The target is a bacterial Tail Collar domain protein.

Target sequence: MDCPILGMIKLFPFSYIPYGWAACNGSIINIQSNAALYSLLGTQFGGNGSTTFGLPDLRGAELDSNTVYCIAIQGIYPQRQ

Starting nanobody, numbered sequentially: QVQLQESGGGLVQAGGSLRLSCAASGHTFSRLPMGWFRQAPGKEREFVGAISSIGGITSYADSVKDRFTISRDNAKNTVYLEMNNLKPEDTAVYYCAALRLFVEGPTPDKLVDYWGQGTQVTVSS

A model of the two together, with the target as the first chain:
Amino acid sequence: MDCPILGMIKLFPFSYIPYGWAACNGSIINIQSNAALYSLLGTQFGGNGSTTFGLPDLRGAELDSNTVYCIAIQGIYPQRQ
Amino acid sequence: QVQLQESGGGLVQAGGSLRLSCAASGHTFSRLPMGWFRQAPGKEREFVGAISSIGGITSYADSVKDRFTISRDNAKNTVYLEMNNLKPEDTAVYYCAALRLFVEGPTPDKLVDYWGQGTQVTVSS
């Protein structure tokens, strides 16, 4: 089972959050435990930038009611080519 | 901050092809995913496709998959939309967009950081 690319967003066809993913619901999370994700997102979705940062809030943007946007909180760090 | 300017729109016959360009100015172009959206008269703006900042990964709406191709030239700060086998339903104002994050799937408007001015594409039958 391959890891996703860290910080990528997917629209899943189910209201179920797979392991290693978080719903894009605007949560504020700790930088210390998510430093790599923070390096990708910064504070563009909230947080204080010292101890916390935010995830996107994409609730209501789904194409239909049986889907949810999720962001990979674990995965392969995207490399510049 | 970032300004996006589309070009290449116009009138084309059904079955034809058209290539749109989007030139970016400003600081962070090479680090941003880029996308194309369109808005037909009386309809909401809809996602067309996107390309990642690194690796050339692309995502397309089902309605344009296999007909449209997105590419980018980071040296020229330009993203392209190559449209083939055009249909009258492709008639719309096409907008270039700089995205906050790359989405595998339709990209919601909430993730658009900067919008372009738009360019009209009209496909006649």
């Amino acid at each position: 089972m391959d890891c996703p690319i860290l910080g990528m967003i997917k629209l899943f066809p189910f209201s179920y959050i797979p392991y290693g993913w978080a719903a894009c619901n605007g949560s504020i999370i700790n930088i210390q435990s998510n430093a790599a994700l923070y390096s990708l997102l910064g504070t563009q979705f909230g947080g204080n930038g010292s101890t916390t940062f935010g995830l996107p809030d994409l609730r209501g943007a789904e194409l239909d009611s049986n889907t949810v946007y999720c962001i990979a909180i674990q995965g392969i760090y995207p490399q510049r080519q | 901050q970032v300004q996006l300017q589309e070009s290449g729109g116009g009138l084309v016959q059904a079955g034809g092809s058209l290539r749109l360009s989007c030139a970016a100015s400003g600081h962070t172009f090479s680090r941003l995913p880029m996308g194309w959206f369109r808005q037909a008269p009386g309809k909401e703006r809809e996602f067309v496709g996107a390309i990642s900042s690194i690796g050339g990964i692309t995502s397309y709406a089902d309605s344009v998959k296999d007909r449209f191709t997105i590419s980018r030239d980071n040296a020229k700060n330009t993203v392209y939309l190559e449209m083939n086998n055009l249909k009258p339903e492709d008639t719309a104002v096409y907008y270039c967009a700089a995205l906050r994050l790359f989405v595998e799937g339709p990209t919601p408007d909430k993730l658009v950081d900067y919008w372009g001015q738009g360019t009209q594409v009209t496909v006649s039958s």

All structures and outcomes here are computed predictions, untested by experiment.

## Mutant 1

Phenylalanine replaces the nanobody's Leu101, valine Pro106 and tyrosine Leu111, all in CDR3. Leu101 packs against target Ile9, Leu41 and Phe45, and Leu111 against target Phe45 and Leu58. Pro106 touches target Leu63 and hydrogen-bonds through its backbone to target Tyr69.

The result is a large predicted loss against the starting design, with no reliable pose. The aromatic rings may crowd the hydrophobic patch.

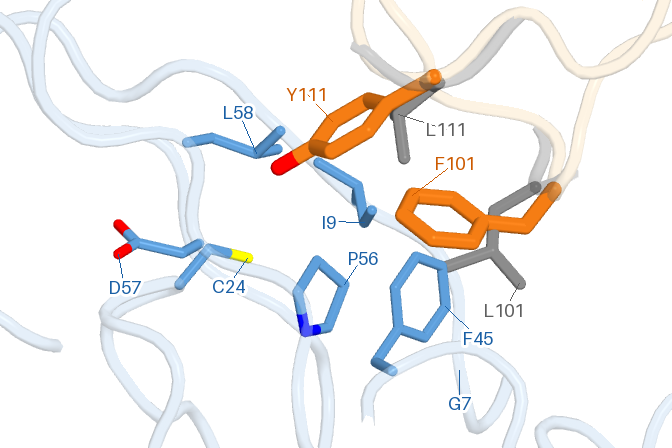
Phe101 and Tyr111 overlaid on the earlier pose near target Ile9, Phe45 and Leu58, with old side chains gray, new ones orange and target residues blue. Each close-up shows one of several predicted models, with close polar atoms joined by dashes; only those that persist from model to model count as bonds in the text.

## Mutant 2

Phenylalanine again replaces Leu101, now with threonine in place of Pro108, which rests on target Leu58, Ala61 and Tyr69.

This pair badly underperforms the starting design in silico, and the model cannot place it confidently. Extra bulk at 101 or the loss of a loop-stiffening proline could be responsible.

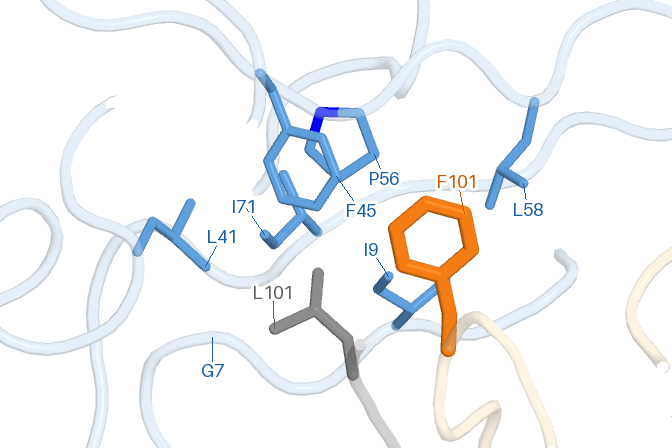
Phenylalanine in place of Leu101, near target Ile9, Leu41 and Phe45.

## Mutant 3

Isoleucine replaces Leu101 on the target's hydrophobic patch, and alanine replaces Pro106 beside target Leu63.

Binding is predicted to be far worse, and no dependable pose emerges. Isoleucine matches leucine in size but branches nearer the backbone, so shape may matter, though alanine could also be the cause.

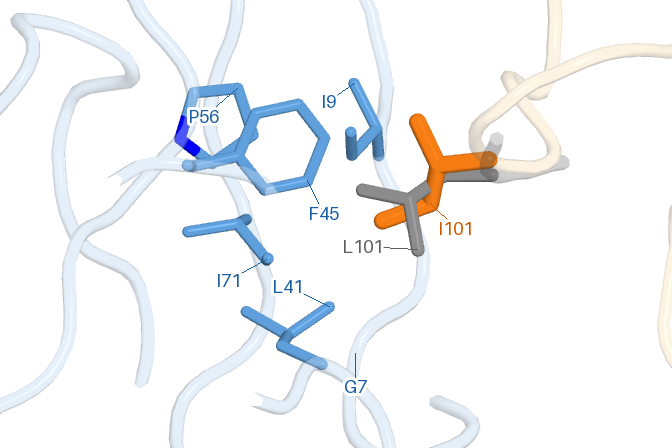
Isoleucine in place of Leu101, among target Ile9, Leu41 and Phe45.

## Mutant 4

Asparagine replaces Phe102, whose backbone hydrogen-bonds to that of target Ile9. Arginine replaces Lys110, which packs on target Leu58 and hydrogen-bonds to the backbone of target Asp57 and Arg59.

A large predicted gain makes this the running best, and both edits carry forward. Asn102 keeps the backbone bond and adds packing on target Ile5 and Met8, while Arg110 retains lysine's contacts. Nanobody Arg31 now reaches target Arg80, and nanobody Ile54 reaches target Ile5 and Pro78, although Leu111 leaves target Phe45. The nanobody may settle more closely, but neither edit can be credited alone.

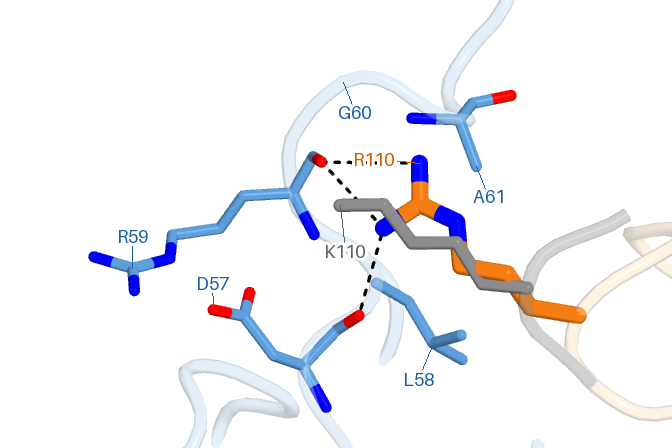
Arginine in place of Lys110, beside target Asp57, Leu58 and Arg59.

## Mutant 5

Threonine replaces Pro108, which lies against target Leu58, Ala61 and Tyr69. Isoleucine replaces Leu111, currently touching target Ile9 and Leu58.

These edits are expected to reduce affinity sharply from the running best. No pose is trustworthy, perhaps because both disturb the packing around target Leu58.

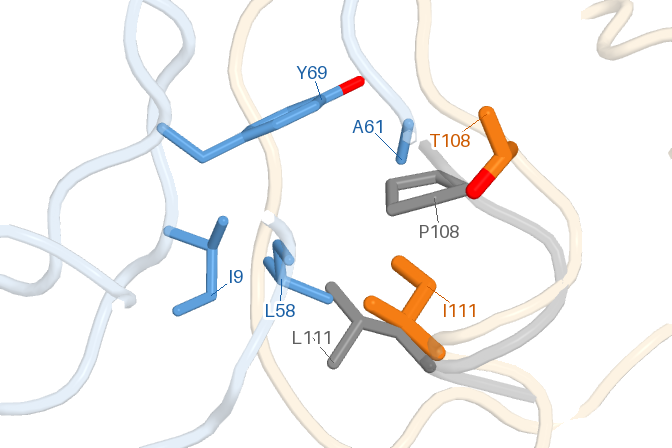
Thr108 and Ile111 overlaid on the earlier pose near target Ile9, Leu58 and Tyr69.

## Mutant 6

Aspartate replaces Asn102, next to target Ile5, Met8 and Ile9, and phenylalanine replaces Leu111, against target Ile9 and Leu58.

The mutant falls far below the running best in silico and lacks a convincing pose. A charge among nonpolar neighbours may be costly, as may a ring in leucine's space.

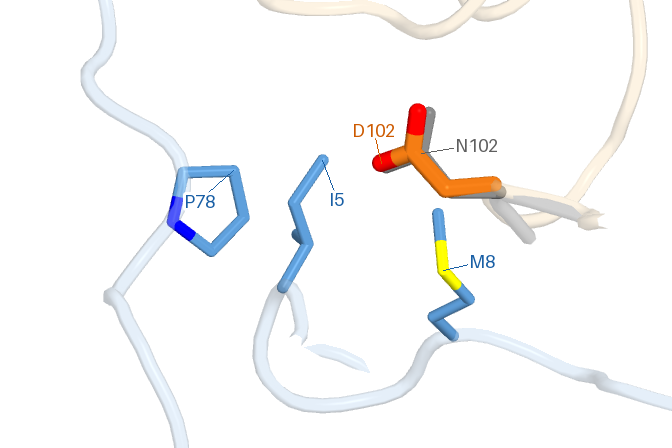
Aspartate in place of Asn102, near target Ile5 and Met8.

## Mutant 7

Serine replaces Thr107, which only grazes target Tyr69, and lysine replaces Leu111 on target Ile9 and Leu58.

The predicted loss is large, and the binding mode is uncertain. Lysine is the likelier cause, since it brings a charge into a hydrophobic contact.

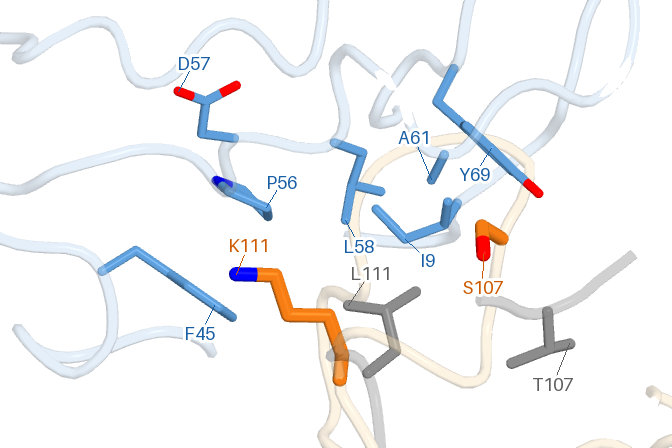
Ser107 and Lys111 overlaid on the earlier pose near target Ile9, Leu58 and Tyr69.

## Mutant 8

Phenylalanine replaces Ser52, a CDR2 residue that just brushes target Ile5. Serine replaces Asp109, which has no lasting target contact.

This mutant outperforms the running best in silico and succeeds it with both edits. Phe52 packs on target Ile5 and Met8, while Ser109 stays clear. Nanobody Glu104 gains a salt bridge to target Lys10 and Leu111 regains target Phe45, though nanobody Ile57 loses its packing on target Ile5. The ring plausibly helps by covering nonpolar surface that serine could not.

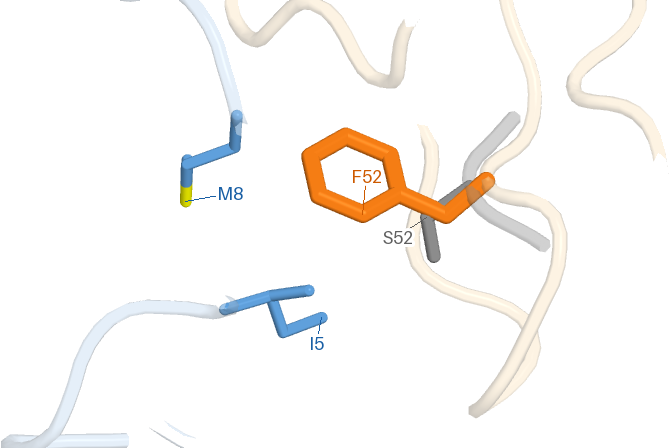
Phenylalanine in place of Ser52, beside target Ile5 and Met8.

## Mutant 9

Arginine replaces both Ile57, which lightly touches target Met1 and Ile5, and Leu101, which sits against target Ile9, Leu41 and Phe45.

Predicted binding is much worse than for the running best, with no credible pose. The hydrophobic surroundings of 101 probably accommodate a long, charged side chain poorly.

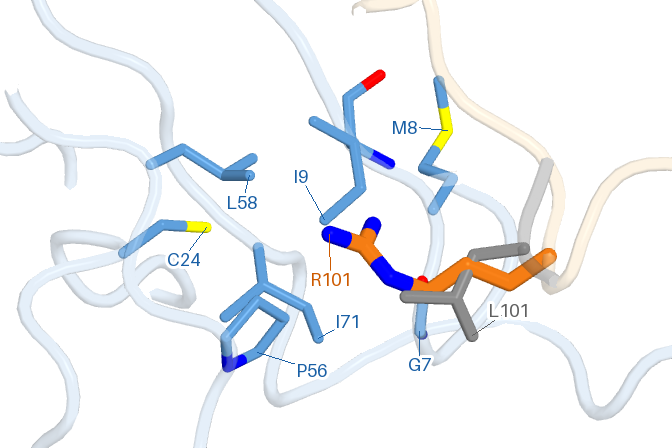
Arginine in place of Leu101, overlaid on the earlier pose near target Ile9, Leu58 and Ile71.

## Mutant 10

Leucine replaces Pro106, which now touches target Leu11 as well as Leu63 and Tyr69. Tyrosine replaces Leu111, against target Ile9, Phe45 and Leu58.

The pair is expected to reduce affinity greatly, and its placement is unresolved. Every substitute tried at 111 has accompanied a predicted loss, suggesting a close fit for leucine.

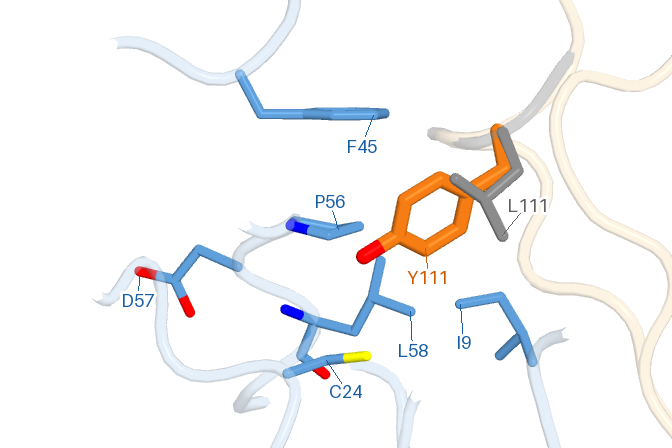
Tyrosine in place of Leu111, overlaid on the earlier pose near target Ile9, Phe45 and Leu58.

## Mutant 11

Phenylalanine returns in place of Asn102, which contacts target Met8 and Ile9. Arginine replaces Pro106, beside target Leu11, Leu63 and Tyr69.

Predicted binding is essentially unchanged, so neither edit is kept. Phe102 makes the same contacts as asparagine. Arg106 gives up target Leu11 but adds hydrogen bonds to target Tyr69 and the backbone of target Ala61. Elsewhere contacts come and go, with Leu101 losing target Leu41, so the changes may cancel.

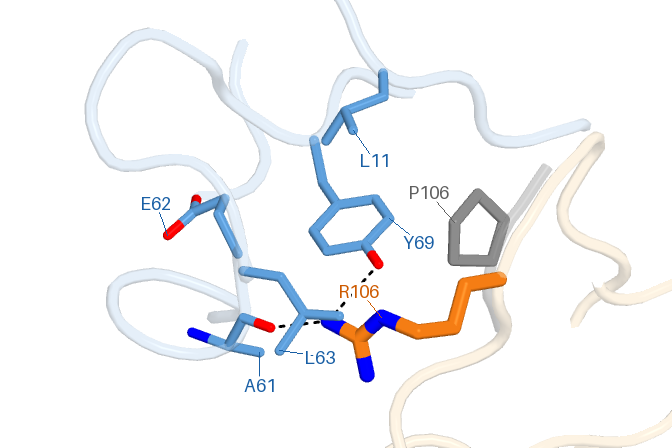
Arginine in place of Pro106, near target Ala61, Leu63 and Tyr69.

## Mutant 12

Aspartate replaces Ile54, which packs on target Ile5 and Pro78. Tyrosine replaces Glu104, which touches target Met8, pairs with the backbone of target Ile9 and forms the salt bridge to target Lys10. Histidine replaces Pro106, by target Leu11, Leu63 and Tyr69.

Together they are expected to enhance affinity, and all three enter the new running best. Tyr104 keeps the packing and backbone bond without the salt bridge. His106 loses target Leu11 but adds a hydrogen bond to target Tyr69. Asp54 merely skims target Gln79, and Pro108 leaves target Ala61. The aromatic surface and added bond may outweigh what is lost, though the contacts alone do not explain the gain.

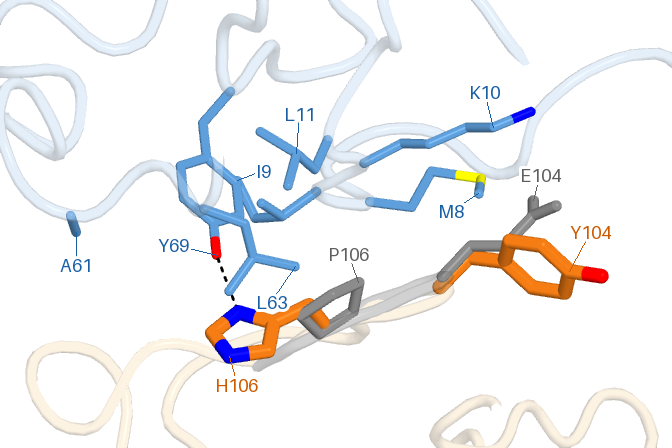
Tyrosine and histidine in place of Glu104 and Pro106, near target Met8, Lys10, Leu63 and Tyr69.

## Mutant 13

Valine replaces Arg100, which lies on target Phe45, and glutamine replaces Val103, which contacts target Ile9.

A steep predicted loss follows, without a reliable pose. Valine may be too short to cover the target's ring, and glutamine too polar for its isoleucine.

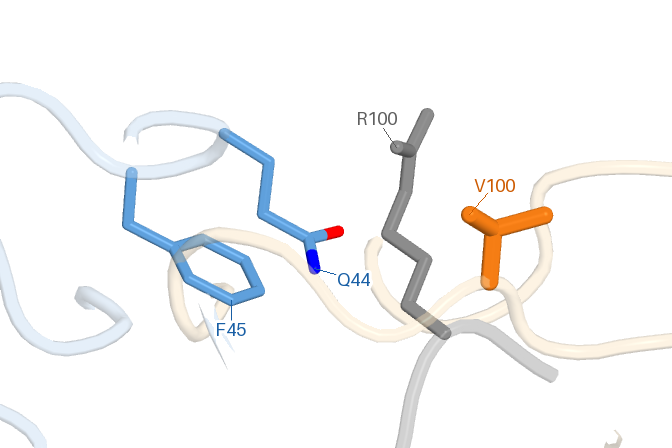
Valine in place of Arg100, overlaid on the earlier pose near target Gln44 and Phe45.

## Mutant 14

In CDR1, serine replaces Thr28, which makes no steady contact. Glutamine replaces Arg31, which packs against target Arg80 despite their like charges.

The mutant ties with the running best in silico and is not kept. Ser28 remains unengaged, and Gln31 preserves the packing without the repulsion, suggesting that the charge matters little here.

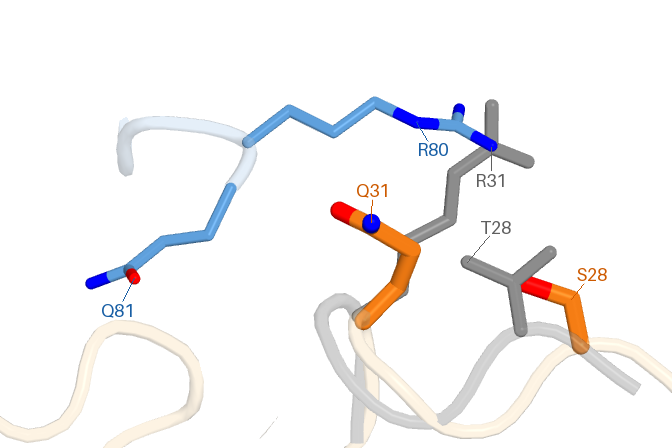
Gln31 and Ser28 in place of Arg31 and Thr28, shown with target Arg80 and Gln81.

## Mutant 15

Isoleucine replaces Tyr104, along target Met8, Ile9 and Lys10. Valine replaces Leu111, against target Ile9, Phe45 and Leu58.

This mutant is predicted to bind far worse. Ile104 keeps tyrosine's contacts, but Val111 reaches only target Leu58. That points to the shortened side chain at 111, without clearing the other edit.

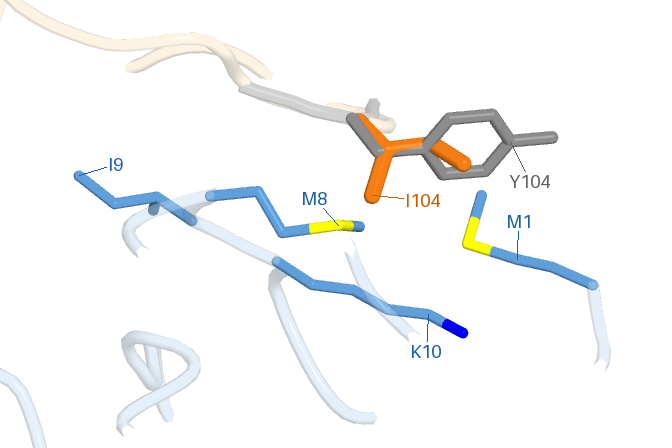
Isoleucine in place of Tyr104, beside target Met8, Ile9 and Lys10.

## Mutant 16

Serine replaces Arg31, beside target Arg80. Tyrosine replaces His106, which contacts target Leu63 and Tyr69, and threonine replaces Pro108, on target Leu58 and Tyr69.

The combination underperforms heavily in silico. Ser31 loses contact, while Tyr106 and Thr108 only graze target Gln74 and Cys3, respectively. Arg110 loses target Asp57 and Leu58, and Leu111 loses target Phe45. CDR3 appears displaced, possibly because Pro108 helped hold its shape.

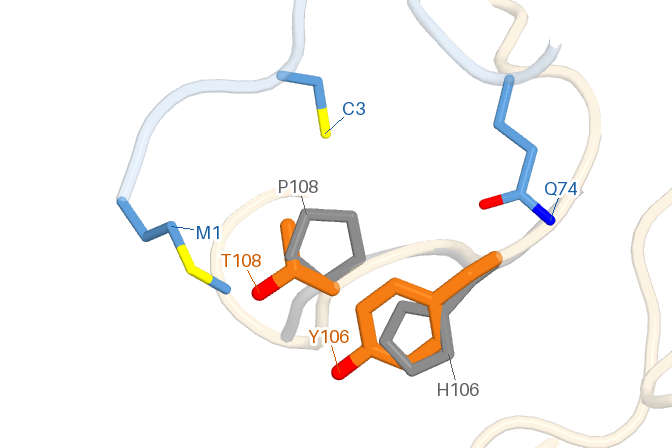
Tyr106 and Thr108 in place of His106 and Pro108, with the old nanobody overlaid on the new pose, near target Cys3 and Gln74.

## What this target wants

Mutant 12 is the overall best, predicted to bind far better than the start, with a confidently modelled interface. It carries Phe52, Asp54, Asn102, Tyr104, His106, Ser109 and Arg110.

Final sequence: QVQLQESGGGLVQAGGSLRLSCAASGHTFSRLPMGWFRQAPGKEREFVGAIFSDGGITSYADSVKDRFTISRDNAKNTVYLEMNNLKPEDTAVYYCAALRLNVYGHTPSRLVDYWGQGTQVTVSS

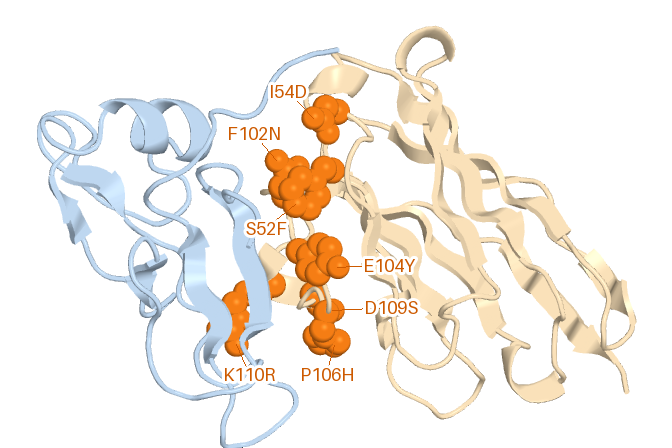
The final complex, with the target pale blue, the nanobody pale orange and changed side chains as orange spheres.

The predictions favor a CDR3 with leucines at 101 and 111 against target Ile9 and Phe45, proline at 108 on target Leu58 and Tyr69, and Arg100 and Val103 alongside. Positions 102 and 104 bond to target Ile9 through their backbones and allow some side-chain variety. The favored design also has a hydrogen-bonding histidine at 106 by target Tyr69, a long basic residue at 110 reaching the backbone of target Asp57 and Arg59, and an aromatic at 52 over target Ile5 and Met8.

Avoid enlarging, rebranching or charging either leucine, shortening Leu111, or putting threonine at 108. Each accompanied large predicted losses, although always alongside other edits.